Designing a minibinder against a bacterial cupin protein

The target is a bacterial (S)-ureidoglycine aminohydrolase cupin domain-containing protein, or possibly one domain of it.

Target sequence: MKIYQPNTSVLDDELIDLGDPENLGGKVLAGAPKISARIDFHENGMTAGIFEATTGKVEIHMPFTEHATIIEGEVIITDESGNSHTYKPGDSYFIKQGQVLIWDVQGQRVRKSFFNITQN

The binder has 94 residues and starts as: EEEEEEEEEEEEIESLTPEELEREIRKLFAEIQEILSEIDFDEGISDEELELFIKLVKRLRRYRKKLAKSGIYFPDTWEFAIIYAILEKARRRQ

Backbone model:
């Protein structure tokens, strides 16, 4: 059993640097955000773990269907219809593969626990 | 030697059109998936397999970065970021 509690400290060195959002197909709109992750499960297109993004604004073409919970920090997510929501620790979202979103990380960083599936 | 090889790769990348870059990205994706299909993640990987994977992922990142300058994004590389994170964590433990 893996436990993902809001406001629980995750050691920085547990997260593997993934570089810039362009490495995941993101388009940086503002700032110089960096991304990192700890992968706890990966099998048959399914993935679970912790993901981090630092301050900045990125347009993402979602490559997976994902349920996630914010565990640290704050992010504003805007969909293609212009609907926005501010996610704080304990808040969850569900986003489908193919959706185009804008991720606007507030403060220094946001961290999420996630489960996603890539469908082709 | 590796620095010289990287400089030659950069020159090659700069000469490619966006369409050629997309084809090269698809080839790299397939090559990386083939390597990954042979790895038992519970047992770890050999040093040779790890270095090849890292080299190919770095090449893919350069191609993606060049293509992104043209406004074209390849949203299906999440799996490579996942696997890179898994393998890099394993390398740090060695």
């Amino acid at each position: 059993m893996k436990i993902y509690q809001p406001n629980t400290s995750v050691l920085d060195d547990e997260l593997i640097d993934l570089g810039d959002p362009e490495n995941l197909g993101g388009k940086v709109l503002a700032g110089a955000p960096k991304i990192s992750a700890r992968i706890d499960f990966h099998e048959n297109g399914m993935t679970a773990g912790i993901f981090e993004a630092t301050t900045g604004k990125v347009e993402i073409h979602m490559p997976f269907t994902e349920h996630a919970t914010i565990i640290e920090g704050e992010v504003i997510i805007t969909d293609e219809s212009g609907n926005s929501h501010t996610y704080k620790p304990g808040d969850s979202y569900f986003i489908k593969q193919g959706q185009v979103l804008i991720w606007d990380v507030q403060g220094q960083r946001v961290r999420k626990s996630f489960f996603n599936i890539t469908q082709n | 030697e590796e620095e010289e090889e990287e400089e030659e790769e950069e020159e090659e990348i700069e000469s490619l059109t966006p369409e050629e870059l997309e084809r090269e990205i698809r080839k790299l994706f397939a090559e990386i998936q083939e390597i990954l299909s042979e790895i038992d993640f519970d047992e770890g990987i050999s040093d040779e397999e790890l270095e090849l994977f890292i080299k190919l992922v770095k090449r893919l990142r350069r191609y993606r970065k060049k293509l992104a300058k043209s406004g074209i994004y390849f949203p299906d590389t999440w799996e490579f970021a996942i696997i890179y994170a898994i393998l890099e964590k394993a390398r740090r433990r060695q």

The site on the target combines strand residues, including Ile16, Ile39, His42 and Phe114, with a helical stretch from Glu22 to Leu24 and the loop residue Phe64. The starting binder meets it mainly through helix 4. All structures and outcomes here come from computer prediction, not laboratory measurement. Each mutant is made from, and compared with, the running best, which is initially the starting design.

1. If the binder carried Trp78Phe + Ala85Ile, would its binding get stronger? Result: No, it is predicted to weaken instead. In the running best, binder Trp78 lies against target Leu24, Phe51, Phe64 and Phe114, while Ala85, further along helix 4, meets target Ile16. The mutant cannot be placed reliably on the target. A smaller ring may cover the hydrophobic patch poorly, or isoleucine may crowd Ile16, but the two effects are not separated.

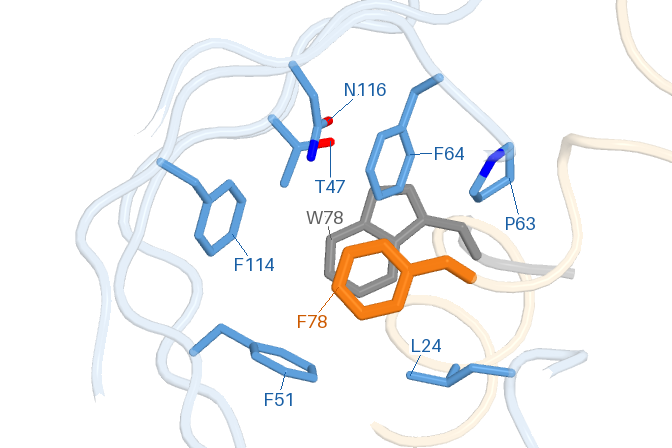
Trp78Phe near target Leu24, Phe51, Phe64 and Phe114, with the old side chain gray, the new one orange and target residues blue. The close-ups each come from a single predicted structure, whose polar contacts are dashed; the discussion ignores those that don't recur across predictions.

2. Should Arg64Lys + Ile82Asp be avoided? Result: Yes, predicted binding drops. Binder Arg64, in helix 3, hydrogen-bonds to the backbone of target Glu22 and Asn23, and binder Ile82, in helix 4, rests on target Ile39, His42 and Thr47. The mutant's position is uncertain. Burying a charged aspartate against Ile39 is a plausible cost, though lysine may also fail to reproduce arginine's hydrogen bonds.

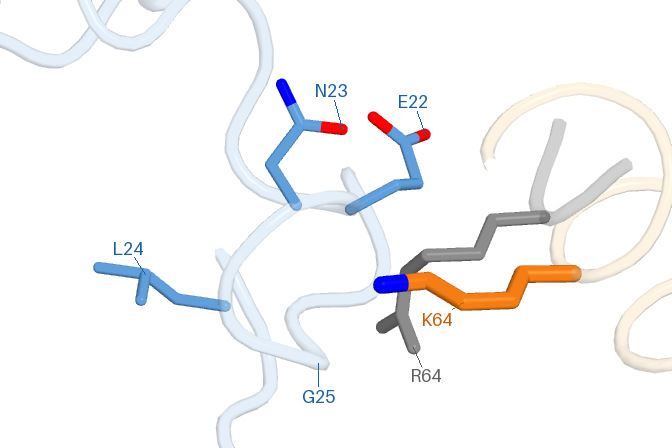
Arg64Lys with target Glu22, Asn23, Leu24 and Gly25.

3. Imagine a binder that differs from the running best only by Tyr84Asn + Lys89Gln. How would its affinity compare? Result: Much higher predicted affinity, and this mutant becomes the running best. Both original helix 4 residues touch target Ile16. Asn84 has no lasting contact, whereas Gln89 keeps Ile16, adds target Arg38 and Ile39, and hydrogen-bonds to the Ile39 backbone. The binder shifts, bringing its loop residue Phe41 against target Ile39, Asp40 and Phe41. Binder Arg61 and Arg64 lose their contacts with target Asn23, and binder Trp78 leaves target Phe114. A neutral amide probably suits the backbone beside Arg38 better than a positive lysine, but the gain belongs to the pair of mutations.

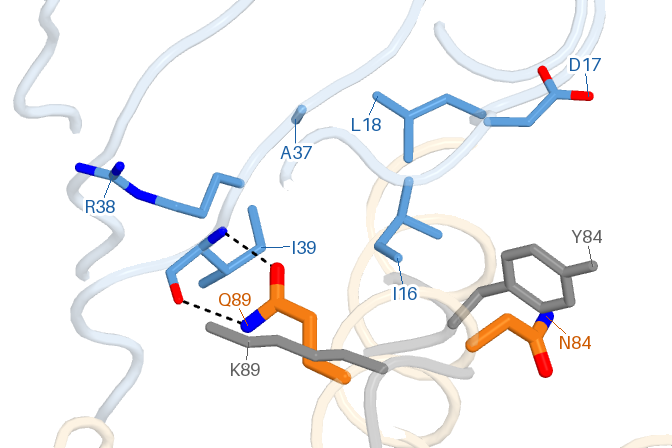
Tyr84Asn + Lys89Gln with target Ile16, Arg38 and Ile39.

4. Would the binder hold the target more tightly with Pro75Thr + Trp78Phe? Result: No, modelled binding weakens. Binder loop position 75 has no steady contact as either residue. Phe78 keeps tryptophan's partners, target Leu24 and Phe64, and binder Glu79 gains packing against target His42. The contacts show no obvious loss, so the cost may lie in the smaller ring or a looser loop.

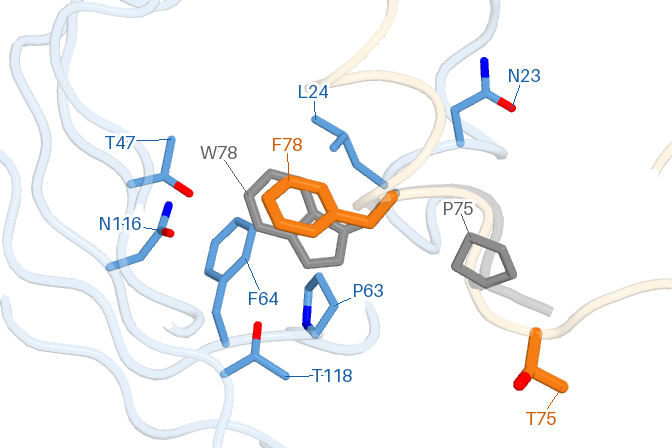
Pro75Thr + Trp78Phe with target Asn23, Leu24, Pro63 and Phe64.

5. Should Arg61Met be avoided? Result: Yes, predicted binding drops sharply. Neither side chain at this helix 3 position engages the target consistently, and binder Trp78 even regains target Phe114. The contacts do not explain the loss.

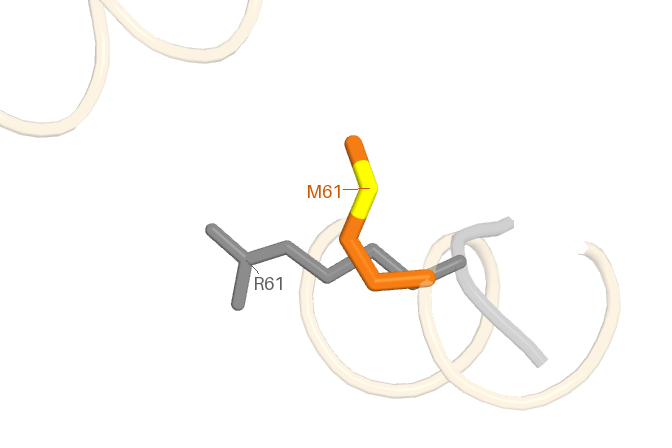
Arg61Met, with no target residue close enough to be drawn.

6. Imagine that Trp78Phe is the only change to the running best. How would affinity compare? Result: Much lower computed affinity. Phe78 still touches target Leu24 but trades Phe64 for Pro63. Binder Thr77 loses target Asn23, and binder Arg93 comes near the like charge of target Lys2. With the mutation isolated, it appears that tryptophan's larger ring system seats helix 4 better on this hydrophobic patch.

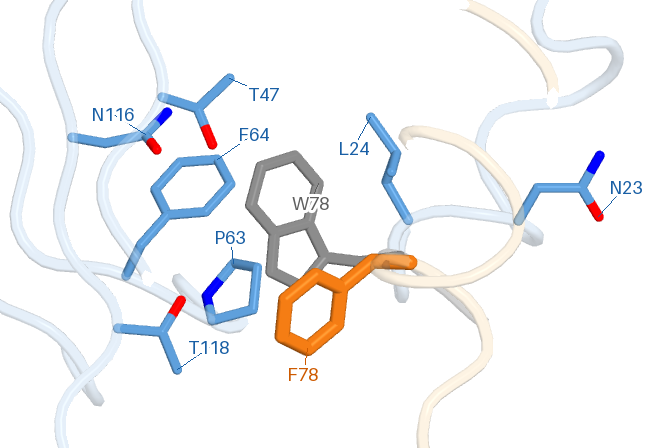
Trp78Phe with target Asn23, Leu24, Pro63 and Phe64.

7. If the binder carried Tyr73Phe, would its binding get stronger? Result: No, it is expected to weaken. This binder loop residue touches target Gly26 and Lys27 in the starting design, but has no regular partner on the target in the running best or the mutant. The contacts leave the cost of removing its hydroxyl unexplained.

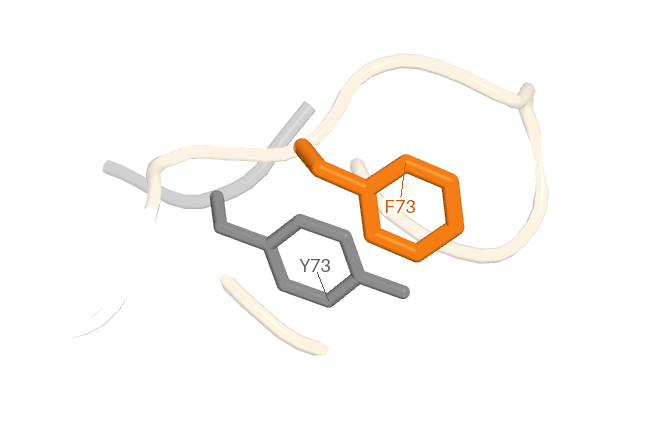
Tyr73Phe, with no target residue within drawing range.

8. Should Glu79Ala + Ile86Ser be avoided? Result: Yes, modelled binding falls steeply. On binder helix 4, Glu79 hydrogen-bonds to target His42, and Ile86 sits against target Ile39 and His42. No dependable bound arrangement emerges for the mutant. Alanine's side chain cannot make the hydrogen bond and serine offers little nonpolar surface, so either could contribute.

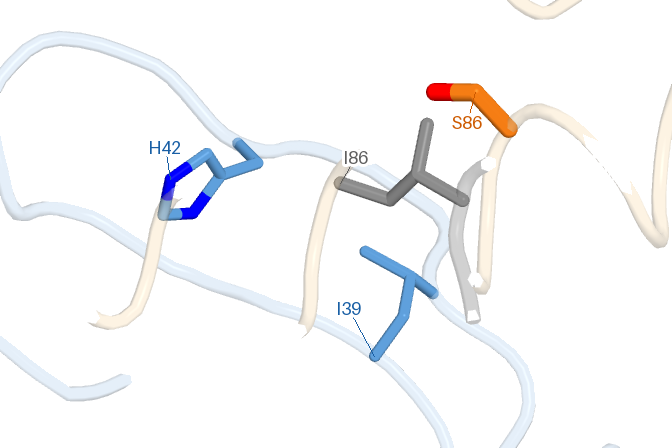
Ile86Ser with target Ile39 and His42.

9. Picture the running best with only Phe41Leu + Gly44Glu changed. How would its affinity compare? Result: Lower predicted affinity. In the binder loop, Leu41 retains the contacts with target Ile39, Asp40 and Phe41, while position 44 has no steady contact before or after. Binder Ile82 gains target Thr47. Leucine may cover the strand less well than an aromatic ring, or the loop may need glycine's flexibility.

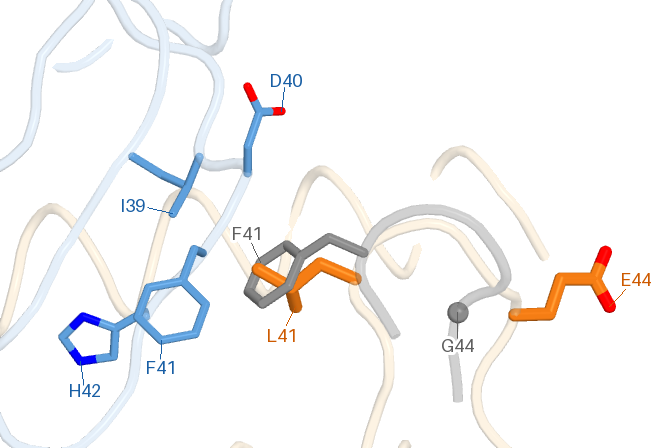
Phe41Leu + Gly44Glu with target Ile39, Asp40, Phe41 and His42.

10. Would binding get stronger with Glu79Gln + Ile86Asn? Result: No, it is predicted to weaken greatly. Binder Glu79 and Ile86 both meet target His42 in the running best, but the mutant's placement is too uncertain to assign contacts. Glutamine can still hydrogen-bond but lacks the charge, and asparagine puts a polar group where isoleucine covers target Ile39. Either change could be responsible.

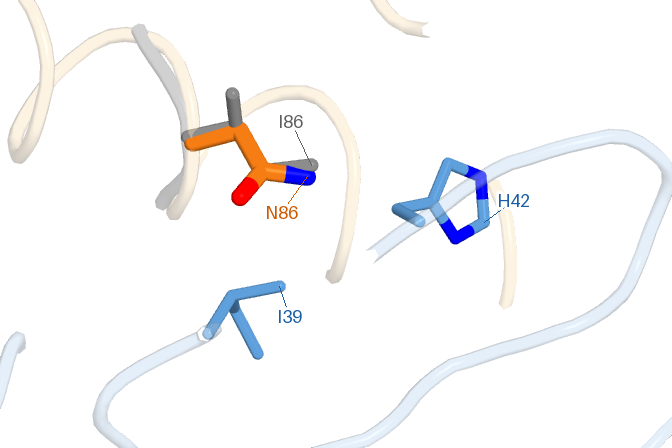
Ile86Asn with target Ile39 and His42.

11. Should Leu36Trp + Glu79Tyr be avoided? Result: Yes, computed binding drops a long way. Binder Leu36, in helix 2, only grazes target His42, the hydrogen-bond partner of binder Glu79. The mutant finds no convincing fit. Two bulky aromatics may crowd the histidine while removing its carboxylate partner.

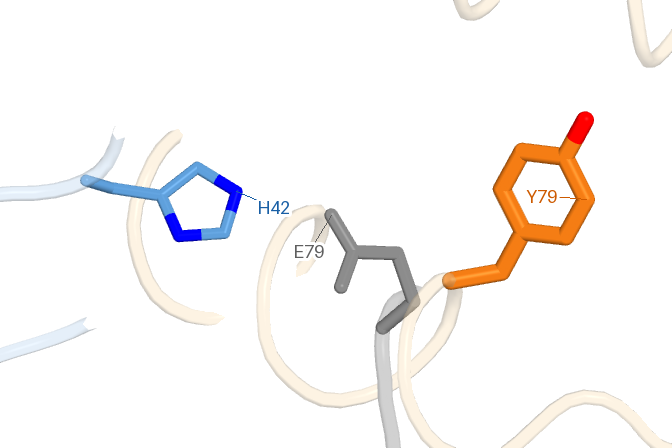
Glu79Tyr with target His42.

12. Imagine a version differing only by Trp78Leu + Glu79Phe. How would its affinity compare? Result: Far lower predicted affinity. These helix 4 neighbours supply the packing against target Leu24 and Phe64 and the hydrogen bond to target His42. The mutant has no trustworthy bound position, perhaps because leucine is too small for the first role and phenylalanine cannot fill the second.

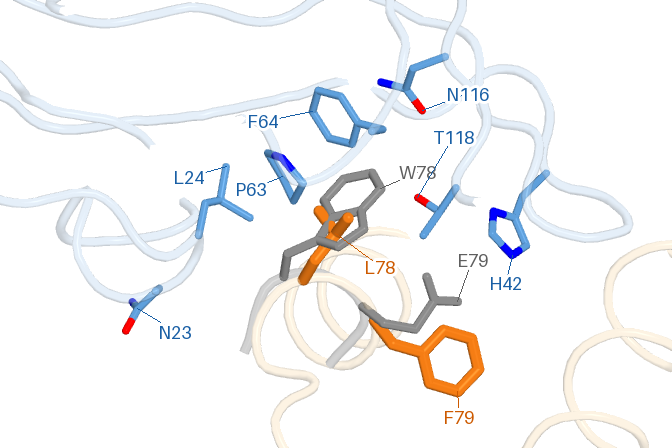
Trp78Leu + Glu79Phe with target Leu24, His42 and Phe64.

13. If the binder carried Phe41Ala + Ile82Thr, would it bind more strongly? Result: No, modelled binding is much weaker. Binder Phe41 and Ile82 converge on target Ile39 from the loop and helix 4, and Ile82 also meets target His42. Where the mutant would sit is unclear. Both mutations remove nonpolar surface, which probably leaves this strand poorly covered.

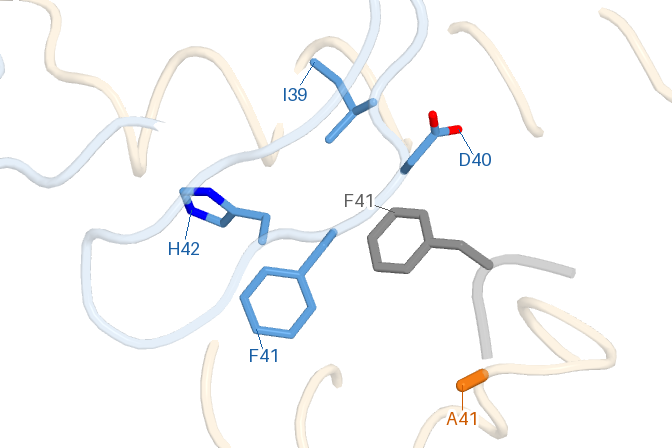
Phe41Ala with target Ile39, Asp40, Phe41 and His42.

14. Should Ile82Leu + Gln89Met be avoided? Result: Yes, predicted binding falls heavily. Leu82 keeps target Ile39 and His42 and adds Thr47. Met89 keeps target Ile16 and Ile39, but loses Arg38 and the hydrogen bond to the Ile39 backbone. The bond from binder Glu79 to target His42 also disappears. This suggests that packing cannot replace these polar links, though neither mutation is tested alone.

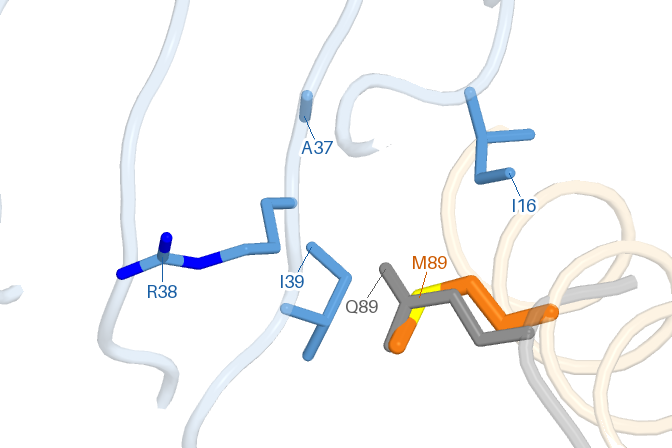
Gln89Met with target Ile16, Ala37, Arg38 and Ile39.

15. Suppose the only changes are Asp42Asn + Glu88Gln. How would affinity compare? Result: Much lower expected affinity. Binder loop residue Asp42 forms a salt bridge with target Lys2, and Glu88, on helix 4, leans on target Ile16. The mutant's contacts cannot be read with confidence. Neutral asparagine cannot keep the salt bridge, a plausible cause, although the charge at position 88 may matter too.

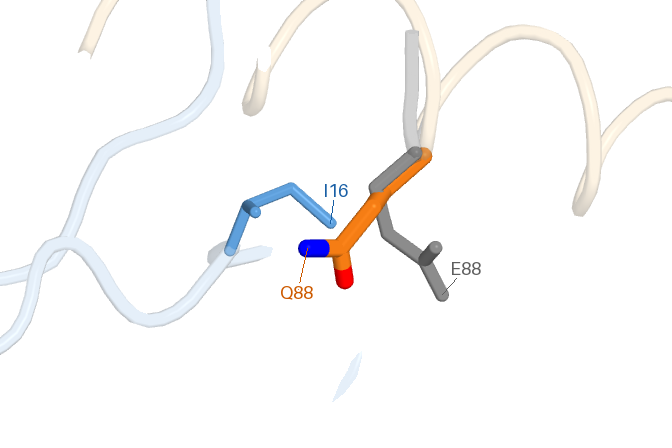
Glu88Gln with target Ile16.

16. If the binder carried Thr77Arg, would its binding get stronger? Result: Yes, it is predicted to strengthen, and this mutant becomes the running best. On helix 4, Thr77 touches only target Asn23, whereas Arg77 reaches both Asn23 and Leu24. Binder Trp78 regains target Phe114, and binder Ile82 regains target Thr47. The longer side chain seems to help by lying along the target's helical stretch, with no salt bridge appearing.

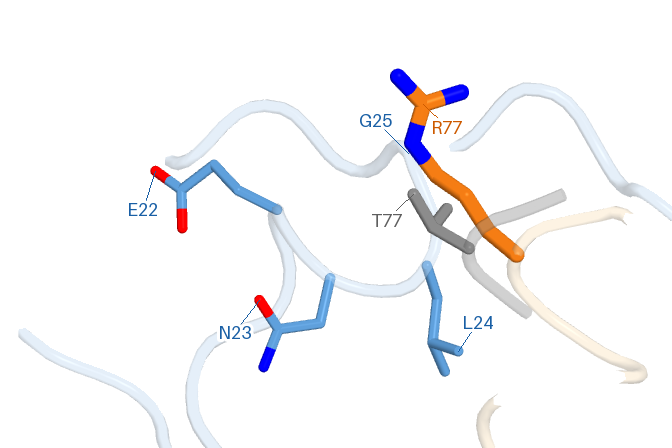
Thr77Arg with target Glu22, Asn23, Leu24 and Gly25.

17. Should Tyr73Phe be avoided now that the binder carries Arg77? Result: Yes, predicted binding drops. Again, neither ring makes lasting contact with the target. The hydroxyl might support the binder's own loop, but the interface offers no explanation.

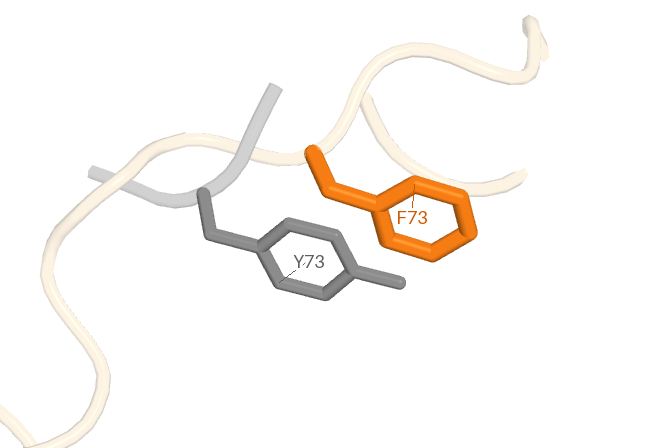
Tyr73Phe, with no target residue near enough to show.

18. Imagine a binder that differs from the running best only by Pro75Thr. How would its affinity compare? Result: Lower modelled affinity. Neither residue holds a steady contact with the target, and the decline comes despite a new hydrogen bond from binder Arg77 to the backbone of target Glu22. Proline's rigidity may help shape the loop leading into helix 4.

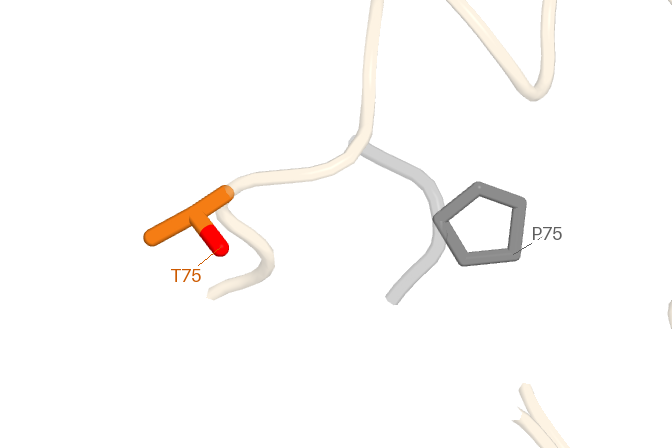
Pro75Thr, with no target residue close enough to appear.

The best design overall carries Thr77Arg + Tyr84Asn + Lys89Gln. It is predicted to bind far better than the starting design, and its interface is modelled with confidence.

Final sequence: EEEEEEEEEEEEIESLTPEELEREIRKLFAEIQEILSEIDFDEGISDEELELFIKLVKRLRRYRKKLAKSGIYFPDRWEFAIINAILEQARRRQ

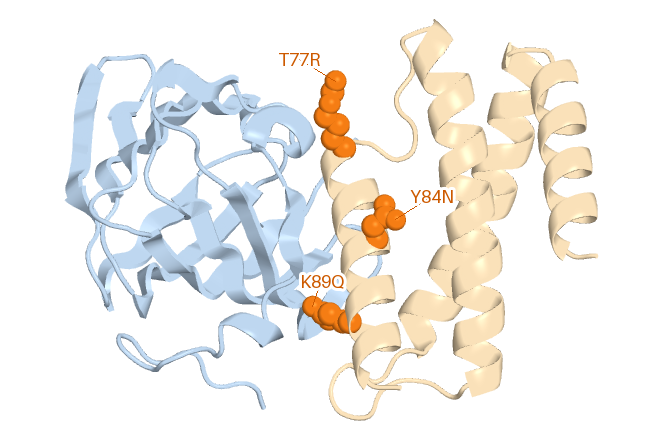
The whole final complex, with the target pale blue, the binder pale orange and side chains that differ from the start as orange spheres.

The predictions favor a binder whose helix 4 spans the site. At one end, they prefer a long arginine at position 77 against target Asn23 and Leu24, and tryptophan at 78 against target Leu24, Thr47, Phe64, Phe114 and Asn116. In the middle, nonpolar Ile82 and Ile86 cover target Ile39 and His42, while binder Glu79 hydrogen-bonds to that histidine. At the other end, binder Ala85, Glu88, Gln89 and Arg92 gather around target Ile16, with Gln89 and Arg92 bonding to the target backbone at Ile39 and Asp13, respectively. Gln89 is favored together with Asn84. A binder loop adds aromatic Phe41 against the target's Ile39 strand and acidic Asp42 opposite target Lys2. Among these positions, only 77 and 78 are tested singly, so the other preferences are less certain.

The predictions disfavor a smaller residue at binder position 78, and combinations that make 82 or 86 polar, shrink Phe41, or replace the polar groups of Asp42, Glu79 or Gln89. They also favor keeping binder Arg61, Tyr73 and Pro75, where mutation lowers predicted binding even without a steady contact to lose.